Mutating a minibinder against a phage tail protein

Target, a phage tail protein: MRLQLENAKDKLDLDSVLMTGRGIQVTAGVTGFGLPPIQTRWTERAGDGAVFRSRRARPRDIDLPLTIVGRNRADLQALFSRLASMLAGPCRLRTIEDDGSSWWTTVHWVGGGQYAHGIDTHGPDDNEVDIVITVRAPDPYWTAEKASQKILGGAA

Starting binder: DVRIARAALNFLDEREDRRRYIRRVRRFYRNGETDARRLVRDFLRDFRRRKGLSSPVYRIDGFIFDLN

The predicted pose of the binder on its target:
């Protein structure tokens, strides 16, 4: 599964280091996929147990651990500025499966992206940095893009 | 194949191990190499040695790496 951040002006492929040896790379530890977060309401009984009253889906928080690899320090700074520009407004987080099917949700940057110089920077001229960003999807559900699809039985 | 390279990255639990792997990936592209399975196998031999492990085979995300 590949991840991308995109808006009207730009697209960041979060697999860029594995594909080219440079760029912005999501690493292990992405959280927030799967079933939507929920809130439930219950009424306690006079005796044991409770009565289920309601369930609603909540906004989805997604943690993206990133490594950014520039050719040199200046290139790292340019890559970081490109990420900052993407996060300055709403953007789409896109998932792309191996079969080419794709799903997206609108996200907002809500935290992270800070790093400790000298500690979180690496490489011969500080051309690599490790950060974690948190994005929030107000809609906890994914929107399907039209994908190459097996008819009937494959659709399930 | 990038799927093999990603499987190895996702396998690694420690930040230092992931960093070492990324450095090897950078070198792979700088040197014009194309064999992603060999990249991962060579990394796993070094990883096994550094961890004091002796496993002859690694199974990662459905890929099998024989280190013998």
């Amino acid at each position: 599964m590949r991840l991308q951040l995109e808006n009207a002006k730009d697209k960041l492929d979060l697999d860029s280091v594995l594909m080219t040896g440079r760029g912005i790379q999501v690493t292990a530890g992405v959280t927030g996929f799967g079933l939507p977060p929920i809130q439930t309401r219950w009424t306690e009984r006079a005796g044991d147990g409770a009565v289920f009253r309601s369930r609603r889906a909540r906004p989805r928080d997604i943690d993206l651990p990133l490594t950014i690899v520039g050719r040199n320090r200046a290139d790292l700074q340019a890559l970081f500025s490109r990420l900052a520009s993407m996060l300055a407004g709403p953007c789409r987080l896109r998932t792309i499966e191996d079969d080419g099917s794709s799903w997206w949700t609108t996200v907002h940057w809500v935290g992270g992206g800070q790093y400790a110089h000298g500690i979180d920077t690496h490489g011969p001229d500080d051309n690599e940095v490790d950060i974690v960003i948190t994005v929030r999807a107000p809609d906890p559900y994914w929107t399907a893009e039209k994908a190459s699809q097996k008819i009937l039985g494959g659709a399930a | 194949d990038v799927r093999i390279a990603r499987a190895a990255l996702n396998f690694l639990d420690e930040r230092e191990d992931r960093r070492r792997y990324i450095r090897r990936v950078r070198r792979f592209y700088r040197n014009g190499e194309t064999d992603a399975r060999r990249l991962v196998r060579d990394f796993l031999r070094d990883f096994r040695r550094r961890k004091g492990l002796s496993s002859p085979v690694y199974r990662i995300d459905g890929f099998i790496f024989d280190l013998n």

All structures and binding effects here were predicted rather than measured, and may be mistaken.

1. The first mutant, R6L+N10I, changed two residues on helix 1 of the binder. R6 formed a salt bridge with target D15 and lay against target L18, while N10 only grazed target A28. Predicted affinity fell far below that of the starting design, which remained the running best. The mutant could not be placed on the target with confidence. Losing the salt bridge was a plausible cause, since leucine has no charge, but the effects of the two mutations could not be separated.

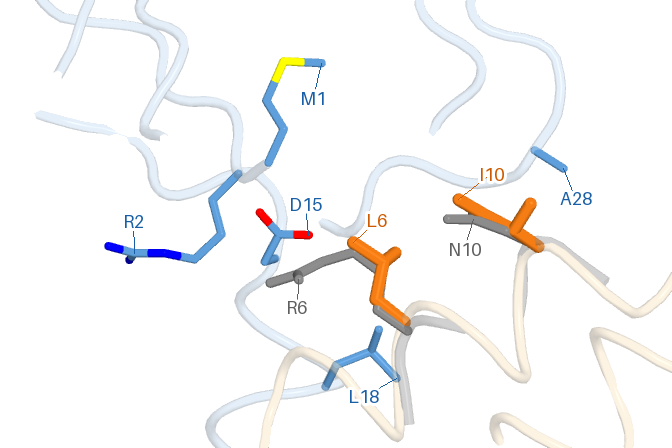
R6L+N10I near target D15, L18 and A28, with old side chains in gray, new ones in orange and target residues in blue. In every panel, a dashed line is a polar contact in that particular model; the discussion ignores those that don't recur across predictions.

2. R3H+R15Y replaced one arginine on each of the first two helices. R3 rested against target D98, and R15 made a salt bridge with target D120. Predicted affinity was about unchanged, and neither mutation was kept. H3 still touched D98, while Y15 hydrogen-bonded to target H122 and D130 and leaned on the latter. Binder R18 also gained contact with target A28, and binder R19 a salt bridge with target E128. These new interactions may have offset the lost pairing with D120.

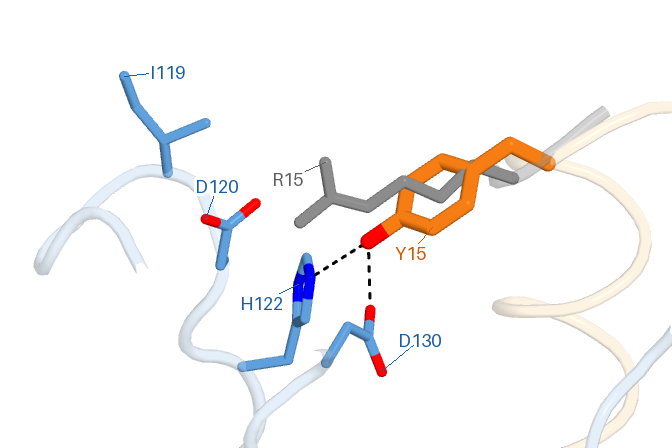
R15Y with target I119, D120, H122 and D130.

3. In A5L+R26K, the replaced alanine on helix 1 had scarcely reached target L18, and the arginine on helix 2 had touched target V69 and paired with target E128. This mutant was predicted to bind better and became the running best. L5 now packed against L18, while K26 kept both the V69 contact and the salt bridge and also lay against E128. Leucine probably buried hydrophobic surface that alanine was too short to cover, although either mutation could have supplied the gain.

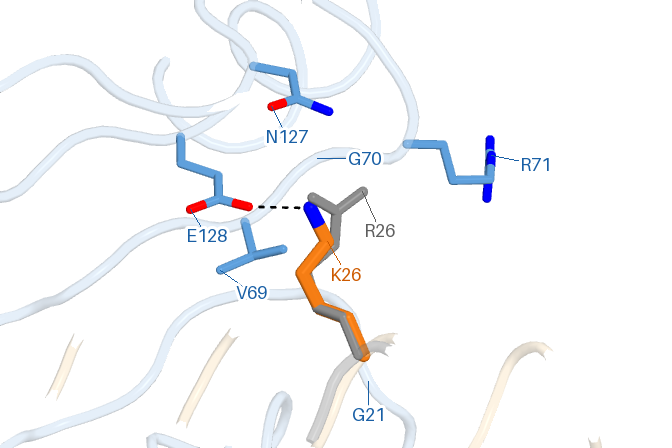
R26K with target G21, V69 and E128.

4. L9E put an acid on helix 1, where leucine had contacted target L18 and Q25. It came out far behind the running best in the prediction and was dropped. No reliable bound structure emerged. The likely problem was that glutamate covers a hydrophobic side chain such as L18 poorly, and its charge is costly to remove from water.

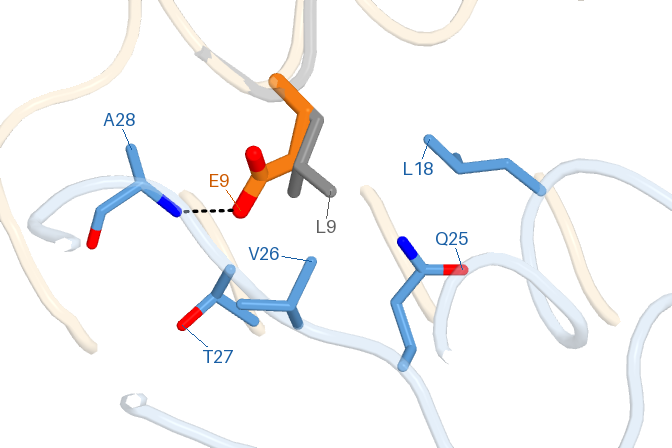
L9E with target L18 and the stretch from Q25 to A28.

5. Y29A changed a helix 2 tyrosine that lay along target L18, M19, T20 and G21 and hydrogen-bonded to the backbone of L18 and M19. Predicted affinity fell steeply, so the tyrosine stayed. The mutant had no dependable position on the target, presumably because a single methyl group could neither cover this surface nor donate a hydrogen bond to it.

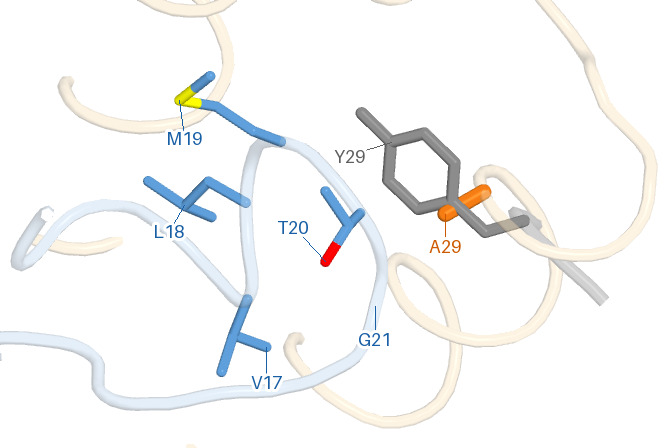
Y29A with target residues V17 to G21.

6. L5F+V25L enlarged two hydrophobic residues. L5 on helix 1 touched target L18, and V25 on helix 2 touched target V17 and L18. The pair was predicted to bind worse and was not carried forward. Despite their size, F5 and L25 each only brushed L18. This suggested that shape mattered more than added bulk around that residue, though neither mutation was tested alone.

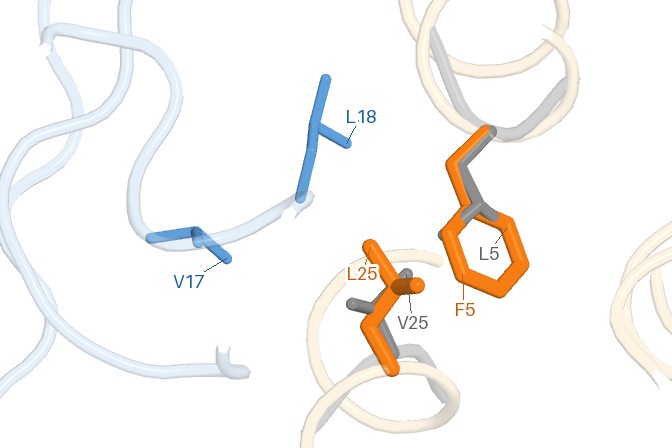
L5F+V25L with target V17 and L18.

7. R18V+R19Q replaced neighboring arginines on helix 2. R18 lightly touched target T27 and A28, whereas R19 lay against target H122 and hydrogen-bonded to it. The prediction put this mutant far behind, leaving the running best unchanged. Its placement was too uncertain for contacts to be read. Either side chain might have mattered, as might the removal of two positive charges near the target's acidic residues.

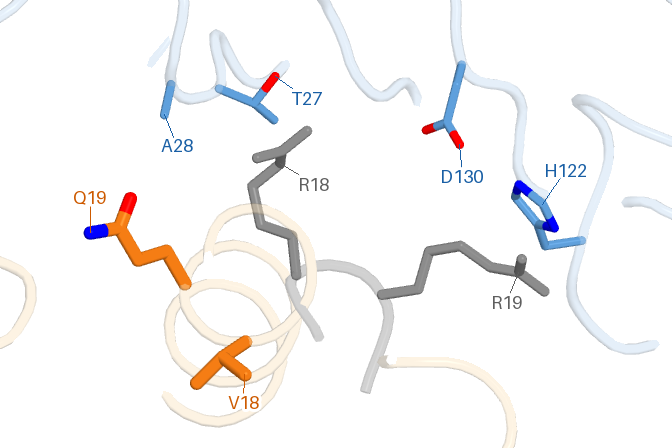
R18V+R19Q, overlaid on the earlier design's pose, with target T27, A28, H122 and D130.

8. R19Q alone changed the partner of target H122 while leaving binder R18 in place. Again predicted affinity fell sharply, and the mutation was discarded. Q19 hydrogen-bonded to target D130 but no longer met H122, and binder R6 picked up a contact with target R2. Glutamine apparently could not substitute for the reach or charge of arginine. This mutation was enough for a large predicted loss, but that did not show R18V to be harmless.

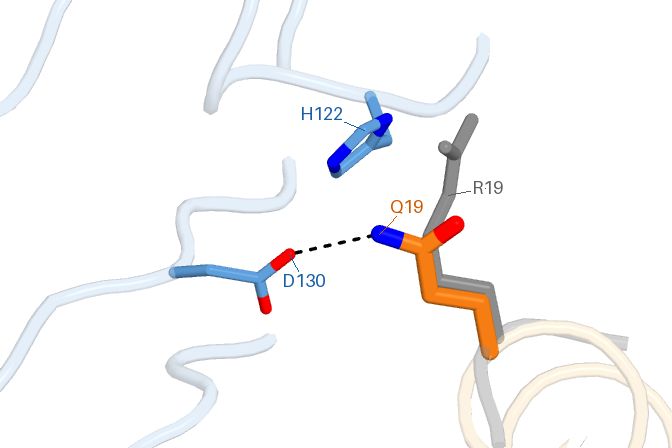
R19Q with target H122 and D130.

9. R6T altered the helix 1 arginine that paired with target D15 and touched target L18, while also sitting near the like charge of target R2. The mutant was predicted to bind much worse, and R6 was retained. No trustworthy complex was obtained. Any relief of repulsion from R2 seemed to be outweighed by the loss of a long side chain that could both reach the acid and cover the leucine.

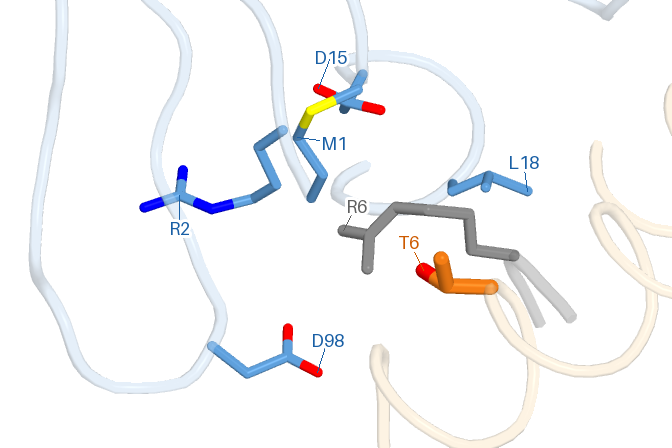
R6T with target M1, R2, D15 and L18.

10. K26R+Y29N changed two residues about a turn apart on helix 2. K26 touched target V69 and formed a salt bridge with target E128, and Y29 covered target L18 to G21, with hydrogen bonds to the backbone. This pair came out behind in the prediction and was set aside. R26 kept the V69 contact and the salt bridge, and added a hydrogen bond to the backbone of target G21. N29 still bonded to the L18 backbone but packed only against T20 and G21. Reduced coverage of L18 and M19 may have caused the loss, though the return to arginine at position 26 could have contributed.

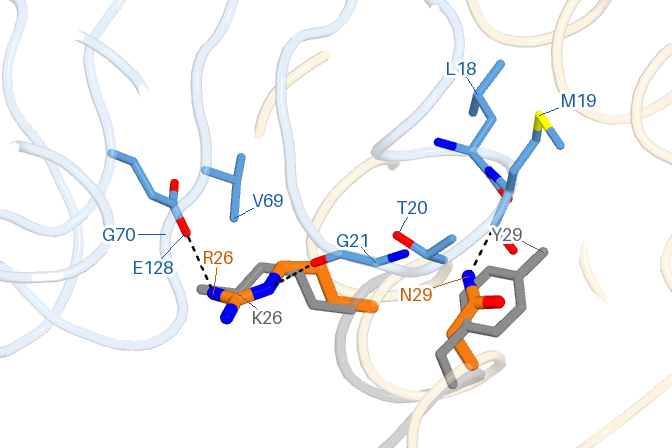
K26R+Y29N with target L18 to G21, V69 and E128.

11. Y29L exchanged the same tyrosine, with its packing and backbone hydrogen bonds along target L18 to G21, for an aliphatic residue. Predicted affinity rose, and Y29L joined A5L+R26K in the running best. L29 sat against target M19 and T20 without hydrogen bonds, so those bonds were evidently dispensable. Elsewhere, binder R15 gained contact with target D130 and binder R18 with target T27. Leucine may have preserved enough nonpolar coverage while letting helix 2 settle more favorably.

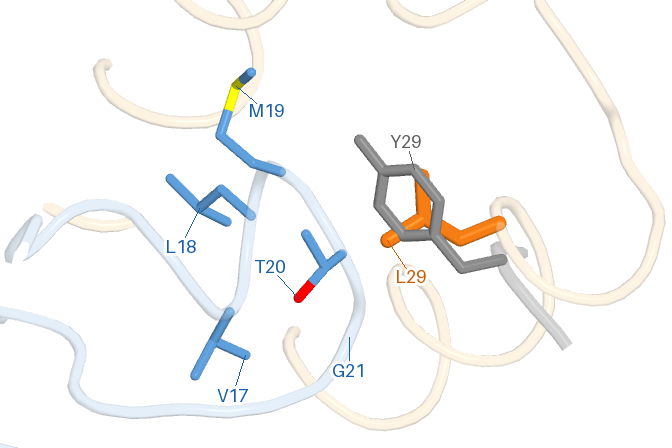
Y29L with target residues V17 to G21.

12. L5M+L29E replaced two leucines, the first lying against target L18 and the second against target M19 and T20. A large fall in predicted affinity followed, and both leucines were kept. The mutant found no convincing place on the target. Glutamate was the likelier culprit, because it would have put a negative charge beside nonpolar atoms and backbone carbonyl oxygens, but a cost from L5M could not be excluded.

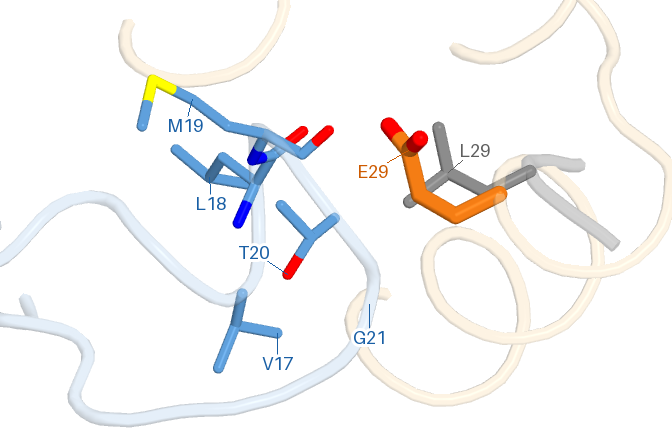
L29E with target residues V17 to G21.

13. R6Y+K26A changed a basic residue on each helix. R6 contacted target M1 and L18 and paired with target D15, while K26 contacted target V69 and paired with target E128. The mutant was predicted to bind far worse and was not adopted. Its bound arrangement was uncertain, but neither new side chain could form a salt bridge, which offered a likely explanation. How the loss divided between the two positions was unknown.

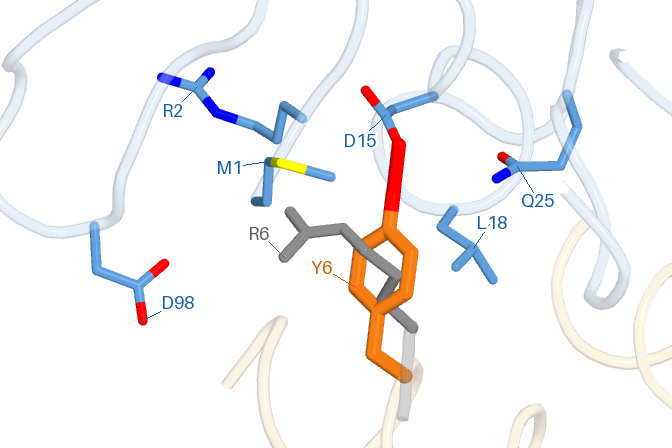
R6Y with target M1, R2, D15 and L18.

14. R18N put a short amide in place of the helix 2 arginine that now rested on target T27. It finished far behind the running best in the prediction, so R18 stayed. There was no reliable model of the complex. Length or positive charge may have mattered, but the modest contact with T27 did not by itself explain so large an effect.

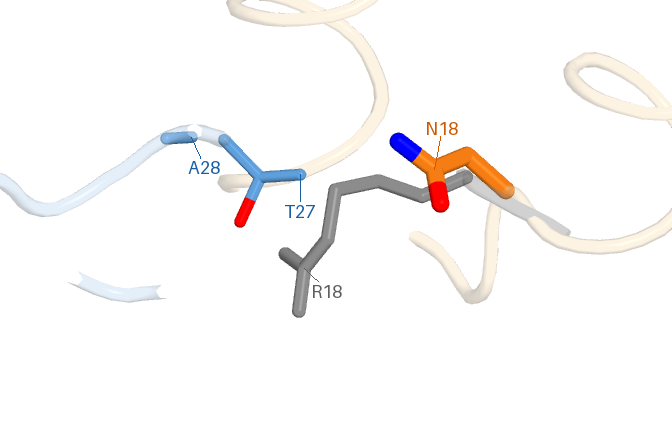
R18N, overlaid on the earlier design's pose, with target T27 and A28.

15. V2A changed a valine near the start of helix 1 that packed against target M19. Predicted affinity fell, and the running best stood. A2 hardly reached M19, although binder R3 gained a salt bridge with target D98. That new charge pair apparently did not repay the lost hydrophobic contact.

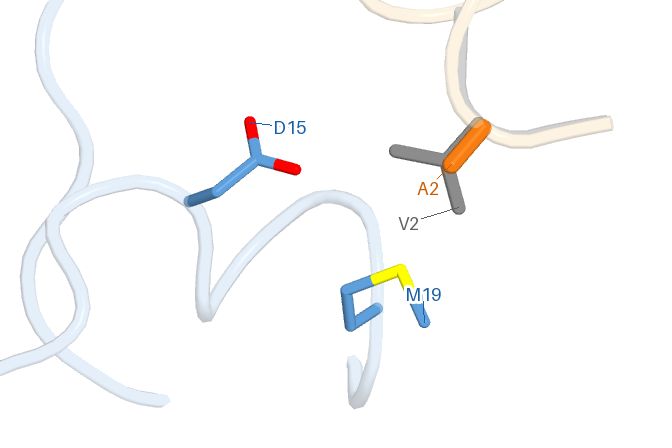
V2A with target D15 and M19.

16. N10M+L29R changed a helix 1 asparagine that skimmed target T27 and A28, and the helix 2 leucine on target M19 and T20. The mutant came out ahead in the prediction and became the running best. M10 packed against target V26 and T27. R29 lay along target M19, T20 and G21 and hydrogen-bonded to the backbone of target L18 and M19, much as tyrosine had. Methionine probably added buried surface, while arginine offered a nonpolar stem and a tip suited to carbonyl oxygens. Neither could be credited alone.

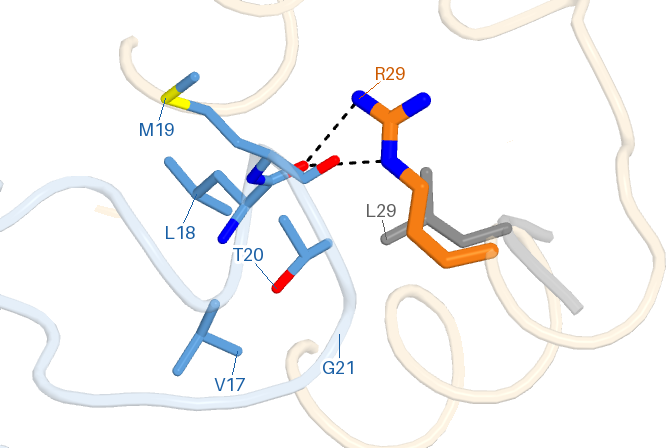
L29R with target residues V17 to G21.

The best design overall carried A5L+N10M+R26K+Y29R. It was predicted to bind far better than the starting design, and its interface was modelled with confidence.

Final binder: DVRILRAALMFLDEREDRRRYIRRVKRFRRNGETDARRLVRDFLRDFRRRKGLSSPVYRIDGFIFDLN

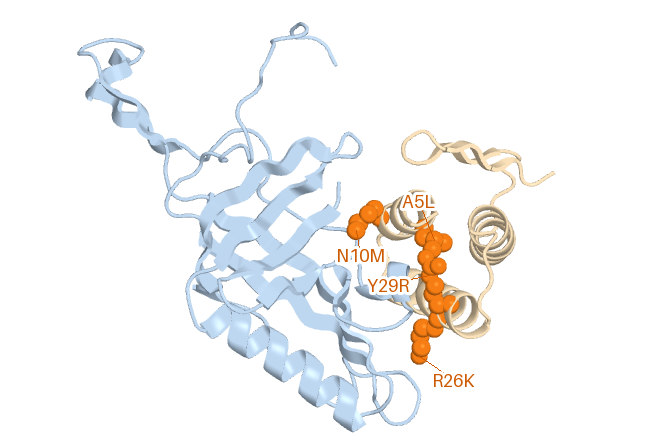
The whole final complex, with the target in pale blue, the binder in pale orange and the side chains that differ from the start as orange spheres.

The predictions favored a binder that fitted hydrophobic side chains around target L18 and M19, with valine at binder positions 2 and 25 and leucine at 5 and 9. Methionine at 10 extended the packing to target V26 and T27, though it was favored only as part of a pair. Position 29 did best with a side chain large enough to cover target M19 and T20: leucine was preferred to tyrosine, and arginine, together with M10, to leucine.

Around this core, the predictions favored long, positively charged side chains: binder R6 facing target D15, R18 on target T27, R19 at target H122 and D130, and K26 beside target E128. Binder positions 3 and 15 appeared more tolerant, accepting histidine and tyrosine together. The changes to avoid were neutral replacements at 6, 18 or 19, alanine at 2 or 29, and an acid at 9. On the less certain evidence of paired mutations, the predictions also disfavored glutamate or asparagine at 29, alanine at 26, and extra bulk at 5 and 25.